The target is the SUI1 domain-containing protein from Megamimivirinae.

Target sequence: MLETNTGIFNPMDEILKDNLTHTEKTHIKLIPRTKRKSMTIVEKIPERIDLNMLLKSMRQLLHCTGSIKENSDGKYIQFTGDHRIAIRDYFVQKSIVKSQDIIIHGW

Starting binder sequence: GIMEELKRKIKEILKKLLNAKKEEREYYVNKLGSALIEFLYEVDDEDDEERLKKSREPGPGYEIFNGNEPYPGPPNEEKVKEFIEILESVQ

None of these binders was made or assayed, so every structure and binding effect described is a computed prediction.

## Round 1: Glu26Asp

The mutation Glu26Asp, in helix 2 of the binder, increased predicted affinity over the starting design. Both glutamate and aspartate rested against target Asn52, so the contacts do not explain the gain. Aspartate carries the same charge on a shorter side chain, which may cost less to hold in place. This variant became the running best.

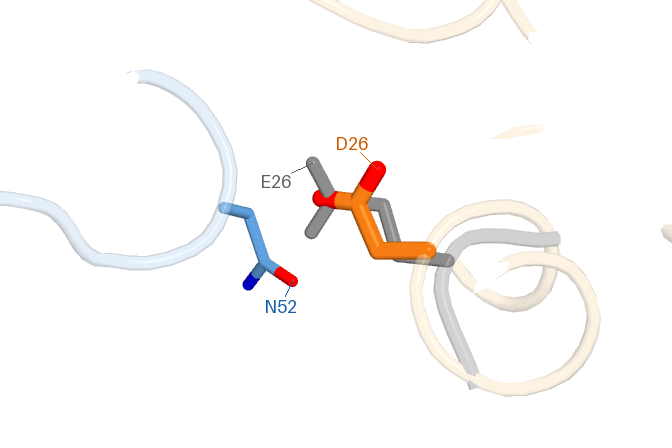
Glu26Asp beside target Asn52, with the old side chain in gray, the new one in orange and the target in blue. Dashes in these pictures mark polar contacts in a single prediction; some don't hold up in repeat predictions, and the text doesn't count them.

## Round 2: Leu36Ala + Asp44Ser + Pro58Leu + Phe65Tyr

With Leu36Ala + Asp44Ser + Pro58Leu + Phe65Tyr, predicted affinity decreased sharply, and the running best stood. In the binder's loops, Asp44 had made a backbone hydrogen bond to target Arg36, and Pro58 had leaned on target Gln60. Neither replacement kept its partner. The binder also shifted, and target Lys37 lost its hydrogen bonds to the backbone of binder Leu40 and Val43 and its salt bridge to binder Glu49. Loosening the hold on this basic loop probably mattered, though no single mutation can be blamed.

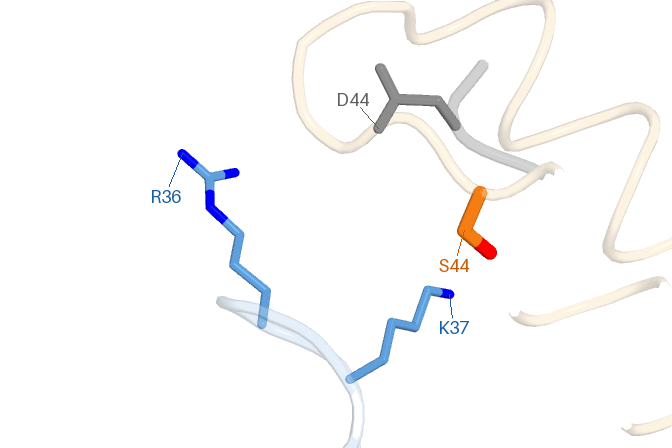
Asp44Ser with target Arg36 and Lys37.

## Round 3: Leu36Ile + Leu40His + Asp44Gly + Pro70Lys

By the model, Leu36Ile + Leu40His + Asp44Gly + Pro70Lys was far less likely to bind, and it was set aside. Binder Leu40 and Asp44 had made backbone hydrogen bonds to target Lys37 and Arg36, respectively. The variant could not be placed reliably on the target, leaving no new contacts to interpret. A flexible glycine at 44 or a more polar residue at 40 may have unsettled that stretch of backbone.

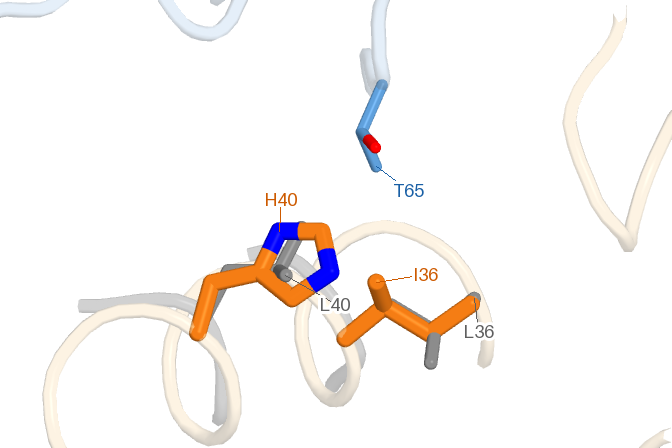
Leu40His and Leu36Ile near target Thr65, with the variant laid onto the earlier design's pose.

## Round 4: Ser34Asp + Ile37Asp + Glu49Tyr + Glu69Ile

Ser34Asp + Ile37Asp + Glu49Tyr + Glu69Ile brought a large decrease in predicted affinity and was not kept. In the running best, binder Ile37 lay against target Thr65, Gly66, Gln78 and Thr80, while binder Glu49 formed salt bridges with target Arg36 and Lys37. No trustworthy binding arrangement emerged for the variant. Putting a charge at a packed position and removing one beside the basic loop are both plausible causes.

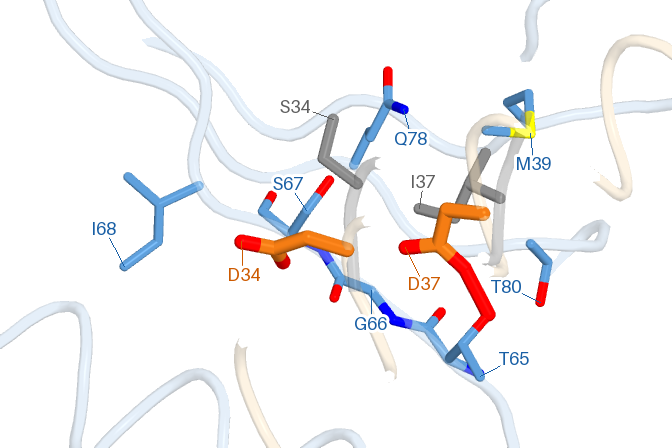
Ile37Asp and Ser34Asp with target residues including Thr65, Ser67, Gln78 and Thr80.

## Round 5: Tyr41Phe

Tyr41Phe increased predicted affinity and joined Asp26 in the running best. The tyrosine, in binder helix 2, had nestled among target Arg33, Lys37, Ser38, Met39 and Thr80, hydrogen bonding to the backbone of Ser38. Phenylalanine gave up that bond and the Thr80 contact but kept the rest, and binder Ser34 gained a hydrogen bond to target Ser67. The ring seems to be what this site needs, and the hydroxyl may not have repaid the cost of leaving water.

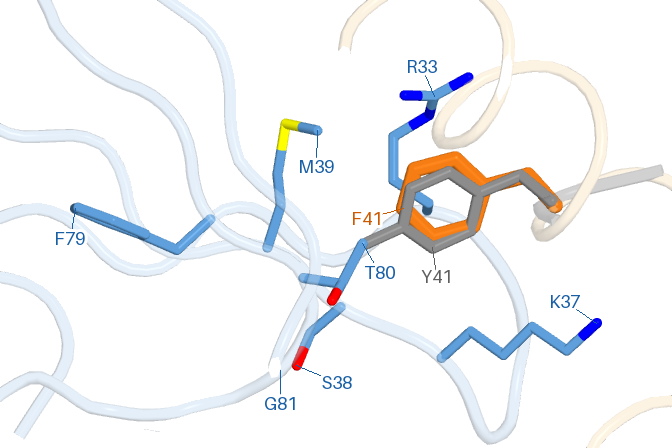
Tyr41Phe among target Arg33, Lys37, Ser38, Met39 and Thr80.

## Round 6: Ile37Ser + Glu38Ala + Glu63Asp + Glu69Asp

The combination Ile37Ser + Glu38Ala + Glu63Asp + Glu69Asp decreased predicted affinity and was dropped. The small, polar Ser37 only grazed the target surface that isoleucine had covered, and binder position 69 lost its contact with target Met53. Binder positions 38 and 63 had no lasting contact before or after. New hydrogen bonds formed elsewhere, to target Lys56, Arg59 and Lys69, while the one to Ser67 disappeared. Lost packing at 37 is a likely cause, but was not isolated.

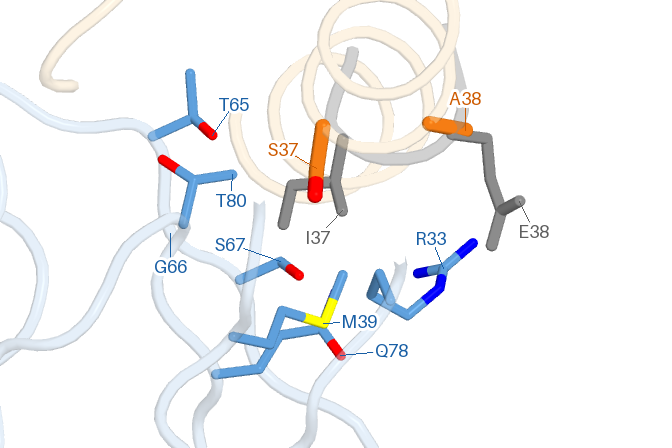
Ile37Ser and Glu38Ala with target residues including Arg33, Met39, Thr65, Gln78 and Thr80.

## Round 7: Val43Ala

Val43Ala made the design less likely to bind, by the model, so valine stayed. In the loop after binder helix 2, Val43 had made a backbone hydrogen bond to target Lys37. That bond vanished, as did those from binder Asp44 to target Arg36 and binder Ser34 to target Ser67. Alanine has the same backbone atoms, so the effect was presumably indirect: branched valine may hold the loop in a shape suited to bonding.

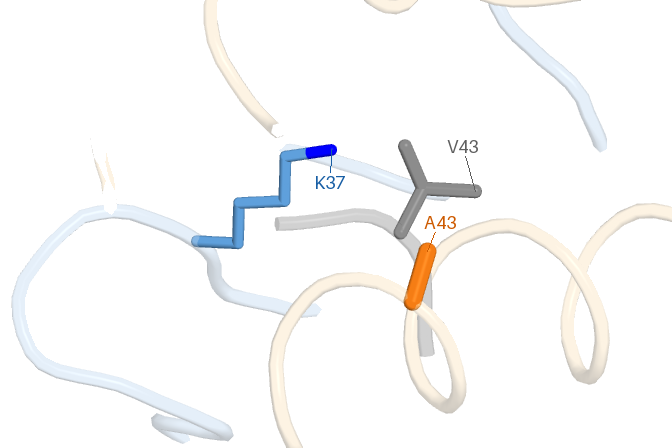
Val43Ala beside target Lys37.

## Round 8: Gly33Asn + Ile37Phe + Arg56Gln + Lys79Glu

After Gly33Asn + Ile37Phe + Arg56Gln + Lys79Glu, predicted affinity decreased greatly, leaving the running best unchanged. Yet binder Asn33 and Gln56 gained hydrogen bonds to target Arg59, and Phe37 extended its reach to target Met39 and Phe79. Binder position 79 stayed out of contact. Meanwhile, binder Asn30 parted from target Ser67, and binder Phe41 from target Met39. Added bulk at 33 and 37 may have disturbed the seating of helix 2, so new contacts need not mean a better fit.

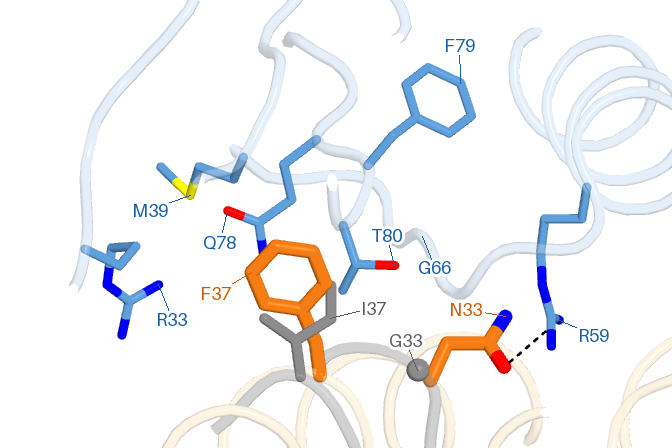
Ile37Phe and Gly33Asn with target residues including Met39, Arg59, Gln78 and Phe79.

## Round 9: Leu40Tyr + Arg56Tyr + Glu57Asp + Pro58Ser

Leu40Tyr + Arg56Tyr + Glu57Asp + Pro58Ser increased predicted affinity, and all four mutations entered the running best. Binder Tyr40 kept the backbone hydrogen bond to target Lys37 and added packing against target Lys37 and Thr80. An aromatic ring is well suited to lying along a lysine's hydrocarbon stem.

In binder helix 3, Tyr56 traded arginine's hydrogen bond to target Thr65 for packing against Cys64 and Thr65, and Asp57 met target His63. Binder Ser58 made no lasting contact, while binder Phe65 settled against target Arg59. Broader packing probably helped, though the credit cannot be divided.

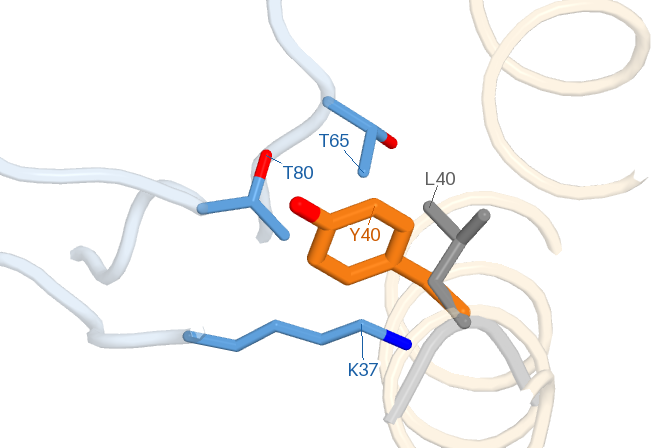
Leu40Tyr with target Lys37, Thr65 and Thr80.

## Round 10: Lys31Glu + Gly33Asn + Ile37Phe + Tyr56Met

The model rated Lys31Glu + Gly33Asn + Ile37Phe + Tyr56Met much less likely to bind, and it was discarded. Binder Asn33 touched target Arg59, Phe37 again reached target Met39 and Phe79, Met56 retained only target Thr65, and position 31 remained out of contact. Binder Asn30 and Ser34 both lost hold of target Ser67. Asn33 and Phe37 were shared with round 8, which supports the idea of crowding beneath helix 2 without separating their effects.

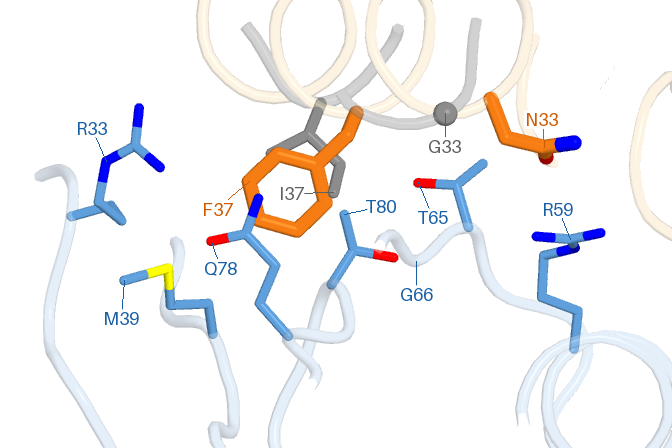
Ile37Phe and Gly33Asn with target residues including Met39, Arg59, Thr65 and Thr80.

## Round 11: Glu82Lys

Glu82Lys left predicted affinity about the same and was not adopted. Neither side chain at this position in binder helix 5 engaged the target, which probably explains why a charge reversal was tolerated. Binder Tyr71 lost its contact with target Lys56 at no evident cost.

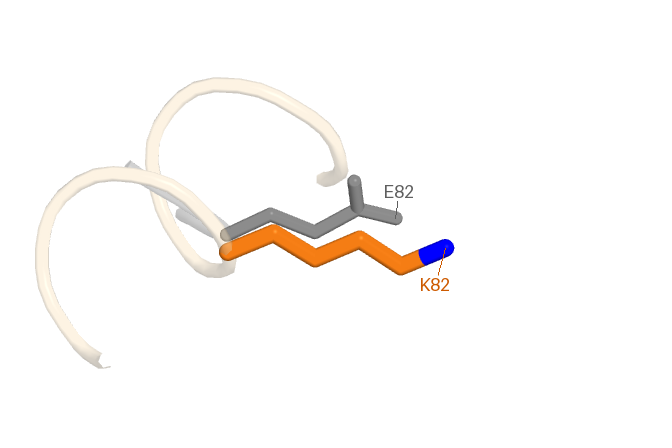
Glu82Lys, with no target residue close enough to be drawn.

## Round 12: Ser34Asp

With Ser34Asp alone, the design was about as likely to bind, by the model, and serine was retained. Aspartate preserved the hydrogen bond to target Ser67, added another to target Gln78 and formed a salt bridge with target Lys69. Binder Lys53 also bonded to the backbone of target His63. The cost of stripping water from a carboxylate may have offset these gains. The result suggests that Ser34Asp was not the main problem in round 4, although the background differed.

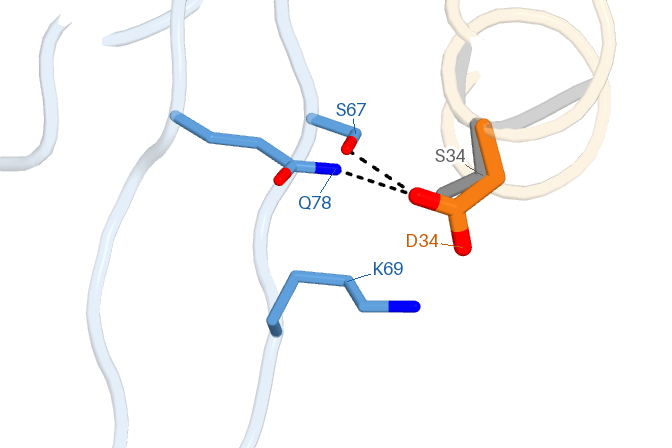
Ser34Asp with target Ser67, Lys69 and Gln78.

## Round 13: Tyr56Ser

Tyr56Ser produced no clear change in predicted affinity, so the running best kept tyrosine. The ring had lain against target Cys64 and Thr65, whereas serine made no lasting contact. That packing appeared dispensable, which hints that the gain in round 9 came from the other mutations or from removing arginine.

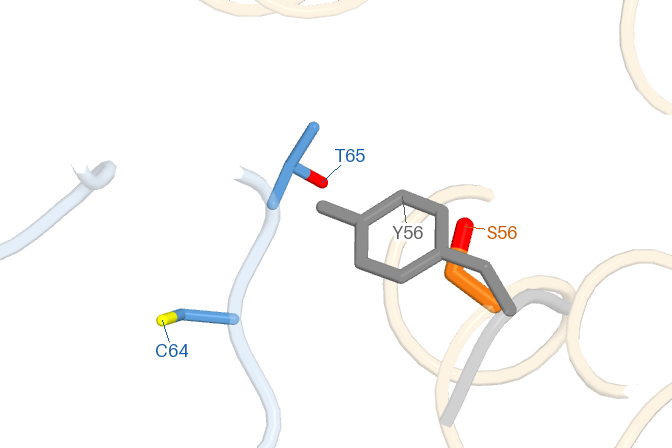
Tyr56Ser beside target Cys64 and Thr65.

## Round 14: Asn30Ile + Asp44Glu + Glu49Tyr + Tyr62Ser

Asn30Ile + Asp44Glu + Glu49Tyr + Tyr62Ser decreased predicted affinity steeply and was not carried forward. Binder Asn30 had sat against target Ser67 and Ile68, hydrogen bonding to the latter's backbone. Isoleucine's side chain cannot make that bond, and it touched target Asn52 instead. Binder Tyr49 leaned on target Lys37 but lacked glutamate's salt bridges to Arg36 and Lys37. Binder Ser62 lost target Gln60, and Glu44 had no lasting partner. The polar interactions lost at 30 and 49 are plausible causes, though neither was tested alone.

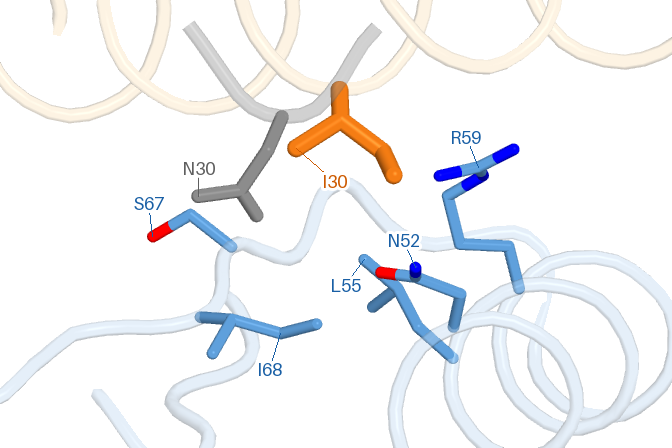
Asn30Ile with target Asn52, Leu55, Arg59, Ser67 and Ile68.

## Round 15: Ile37Arg

The single mutation Ile37Arg made binding far less likely in the model, and isoleucine stayed. Arginine hydrogen bonded to target Ser67 and Gln78 and still lay against Gln78, but gave up the packing with target Thr65, Gly66 and Thr80. It also brought a positive charge close to target Lys69, while binder Ser34 switched its hydrogen bond from Ser67 to that lysine. Lost nonpolar packing and charge repulsion probably outweighed the new bonds.

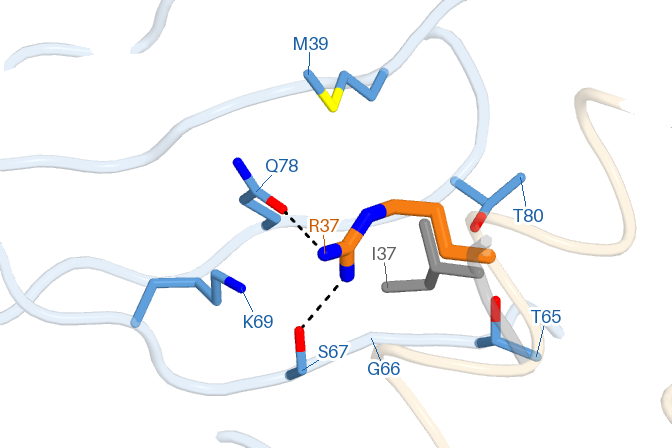
Ile37Arg with target residues including Thr65, Ser67, Lys69, Gln78 and Thr80.

## Round 16: Tyr62His

For Tyr62His, in binder helix 4, predicted affinity was essentially unchanged, and the running best stood. Tyrosine had both rested against and hydrogen bonded to target Gln60, and histidine did neither. Binder Asp57 gained a hydrogen bond to target His63, while binder Tyr71 left target Lys56. Either the Gln60 contact contributed little or these changes balanced out.

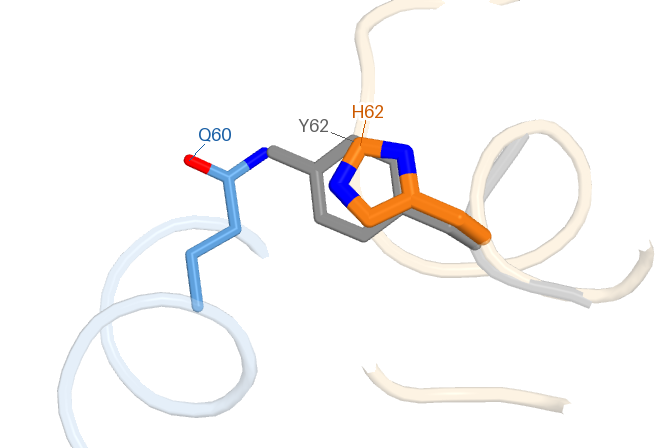
Tyr62His beside target Gln60.

## The overall best and what the target favors

The overall best was the round 9 design, carrying Glu26Asp + Leu40Tyr + Tyr41Phe + Arg56Tyr + Glu57Asp + Pro58Ser. Its predicted affinity was far higher than that of the start, and its interface was modelled with confidence.

Final binder sequence: GIMEELKRKIKEILKKLLNAKKEERDYYVNKLGSALIEFYFEVDDEDDEERLKKSYDSGPGYEIFNGNEPYPGPPNEEKVKEFIEILESVQ

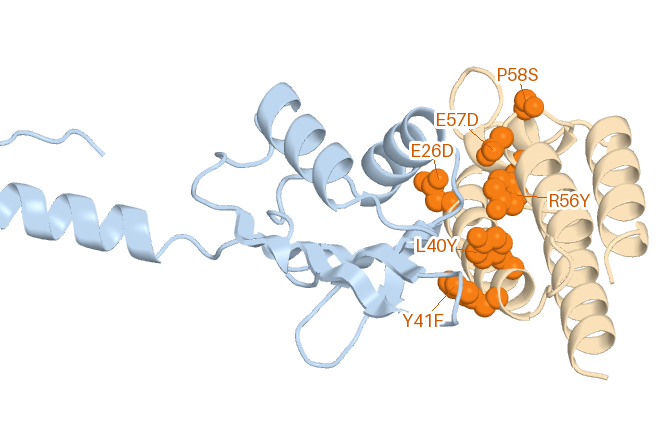
The final complex, with the target in pale blue, the binder in pale orange and the side chains that differ from the start as orange spheres.

The predictions favor a binder whose helix 2 sits closely against the target's strands. At its center, binder position 37 is best served by a medium-sized nonpolar side chain, here isoleucine. Aromatic rings suit the nearby positions, with phenylalanine preferred over tyrosine at 41 and tyrosine at 40 part of a favorable combination. Earlier in the helix, the best design has aspartate at 26, asparagine at 30 bonding to the backbone of target Ile68, glycine at 33 and serine at 34, where aspartate is also tolerated.

Beside target Arg36 and Lys37, the predictions favor valine at binder position 43, apparently to support backbone hydrogen bonding, and the best design keeps Glu46 and Glu49 as acidic partners. Binder positions 56, 62 and 82 are more forgiving.

The clearest changes to avoid are arginine at 37 and alanine at 43. Evidence from combined mutations also argues against aspartate or serine at 37, enlarging 33 and 37 together, and giving up the polar interactions of binder Asn30 and Glu49. Extra hydrogen bonds did not rescue predicted affinity when the fit around position 37 was disturbed.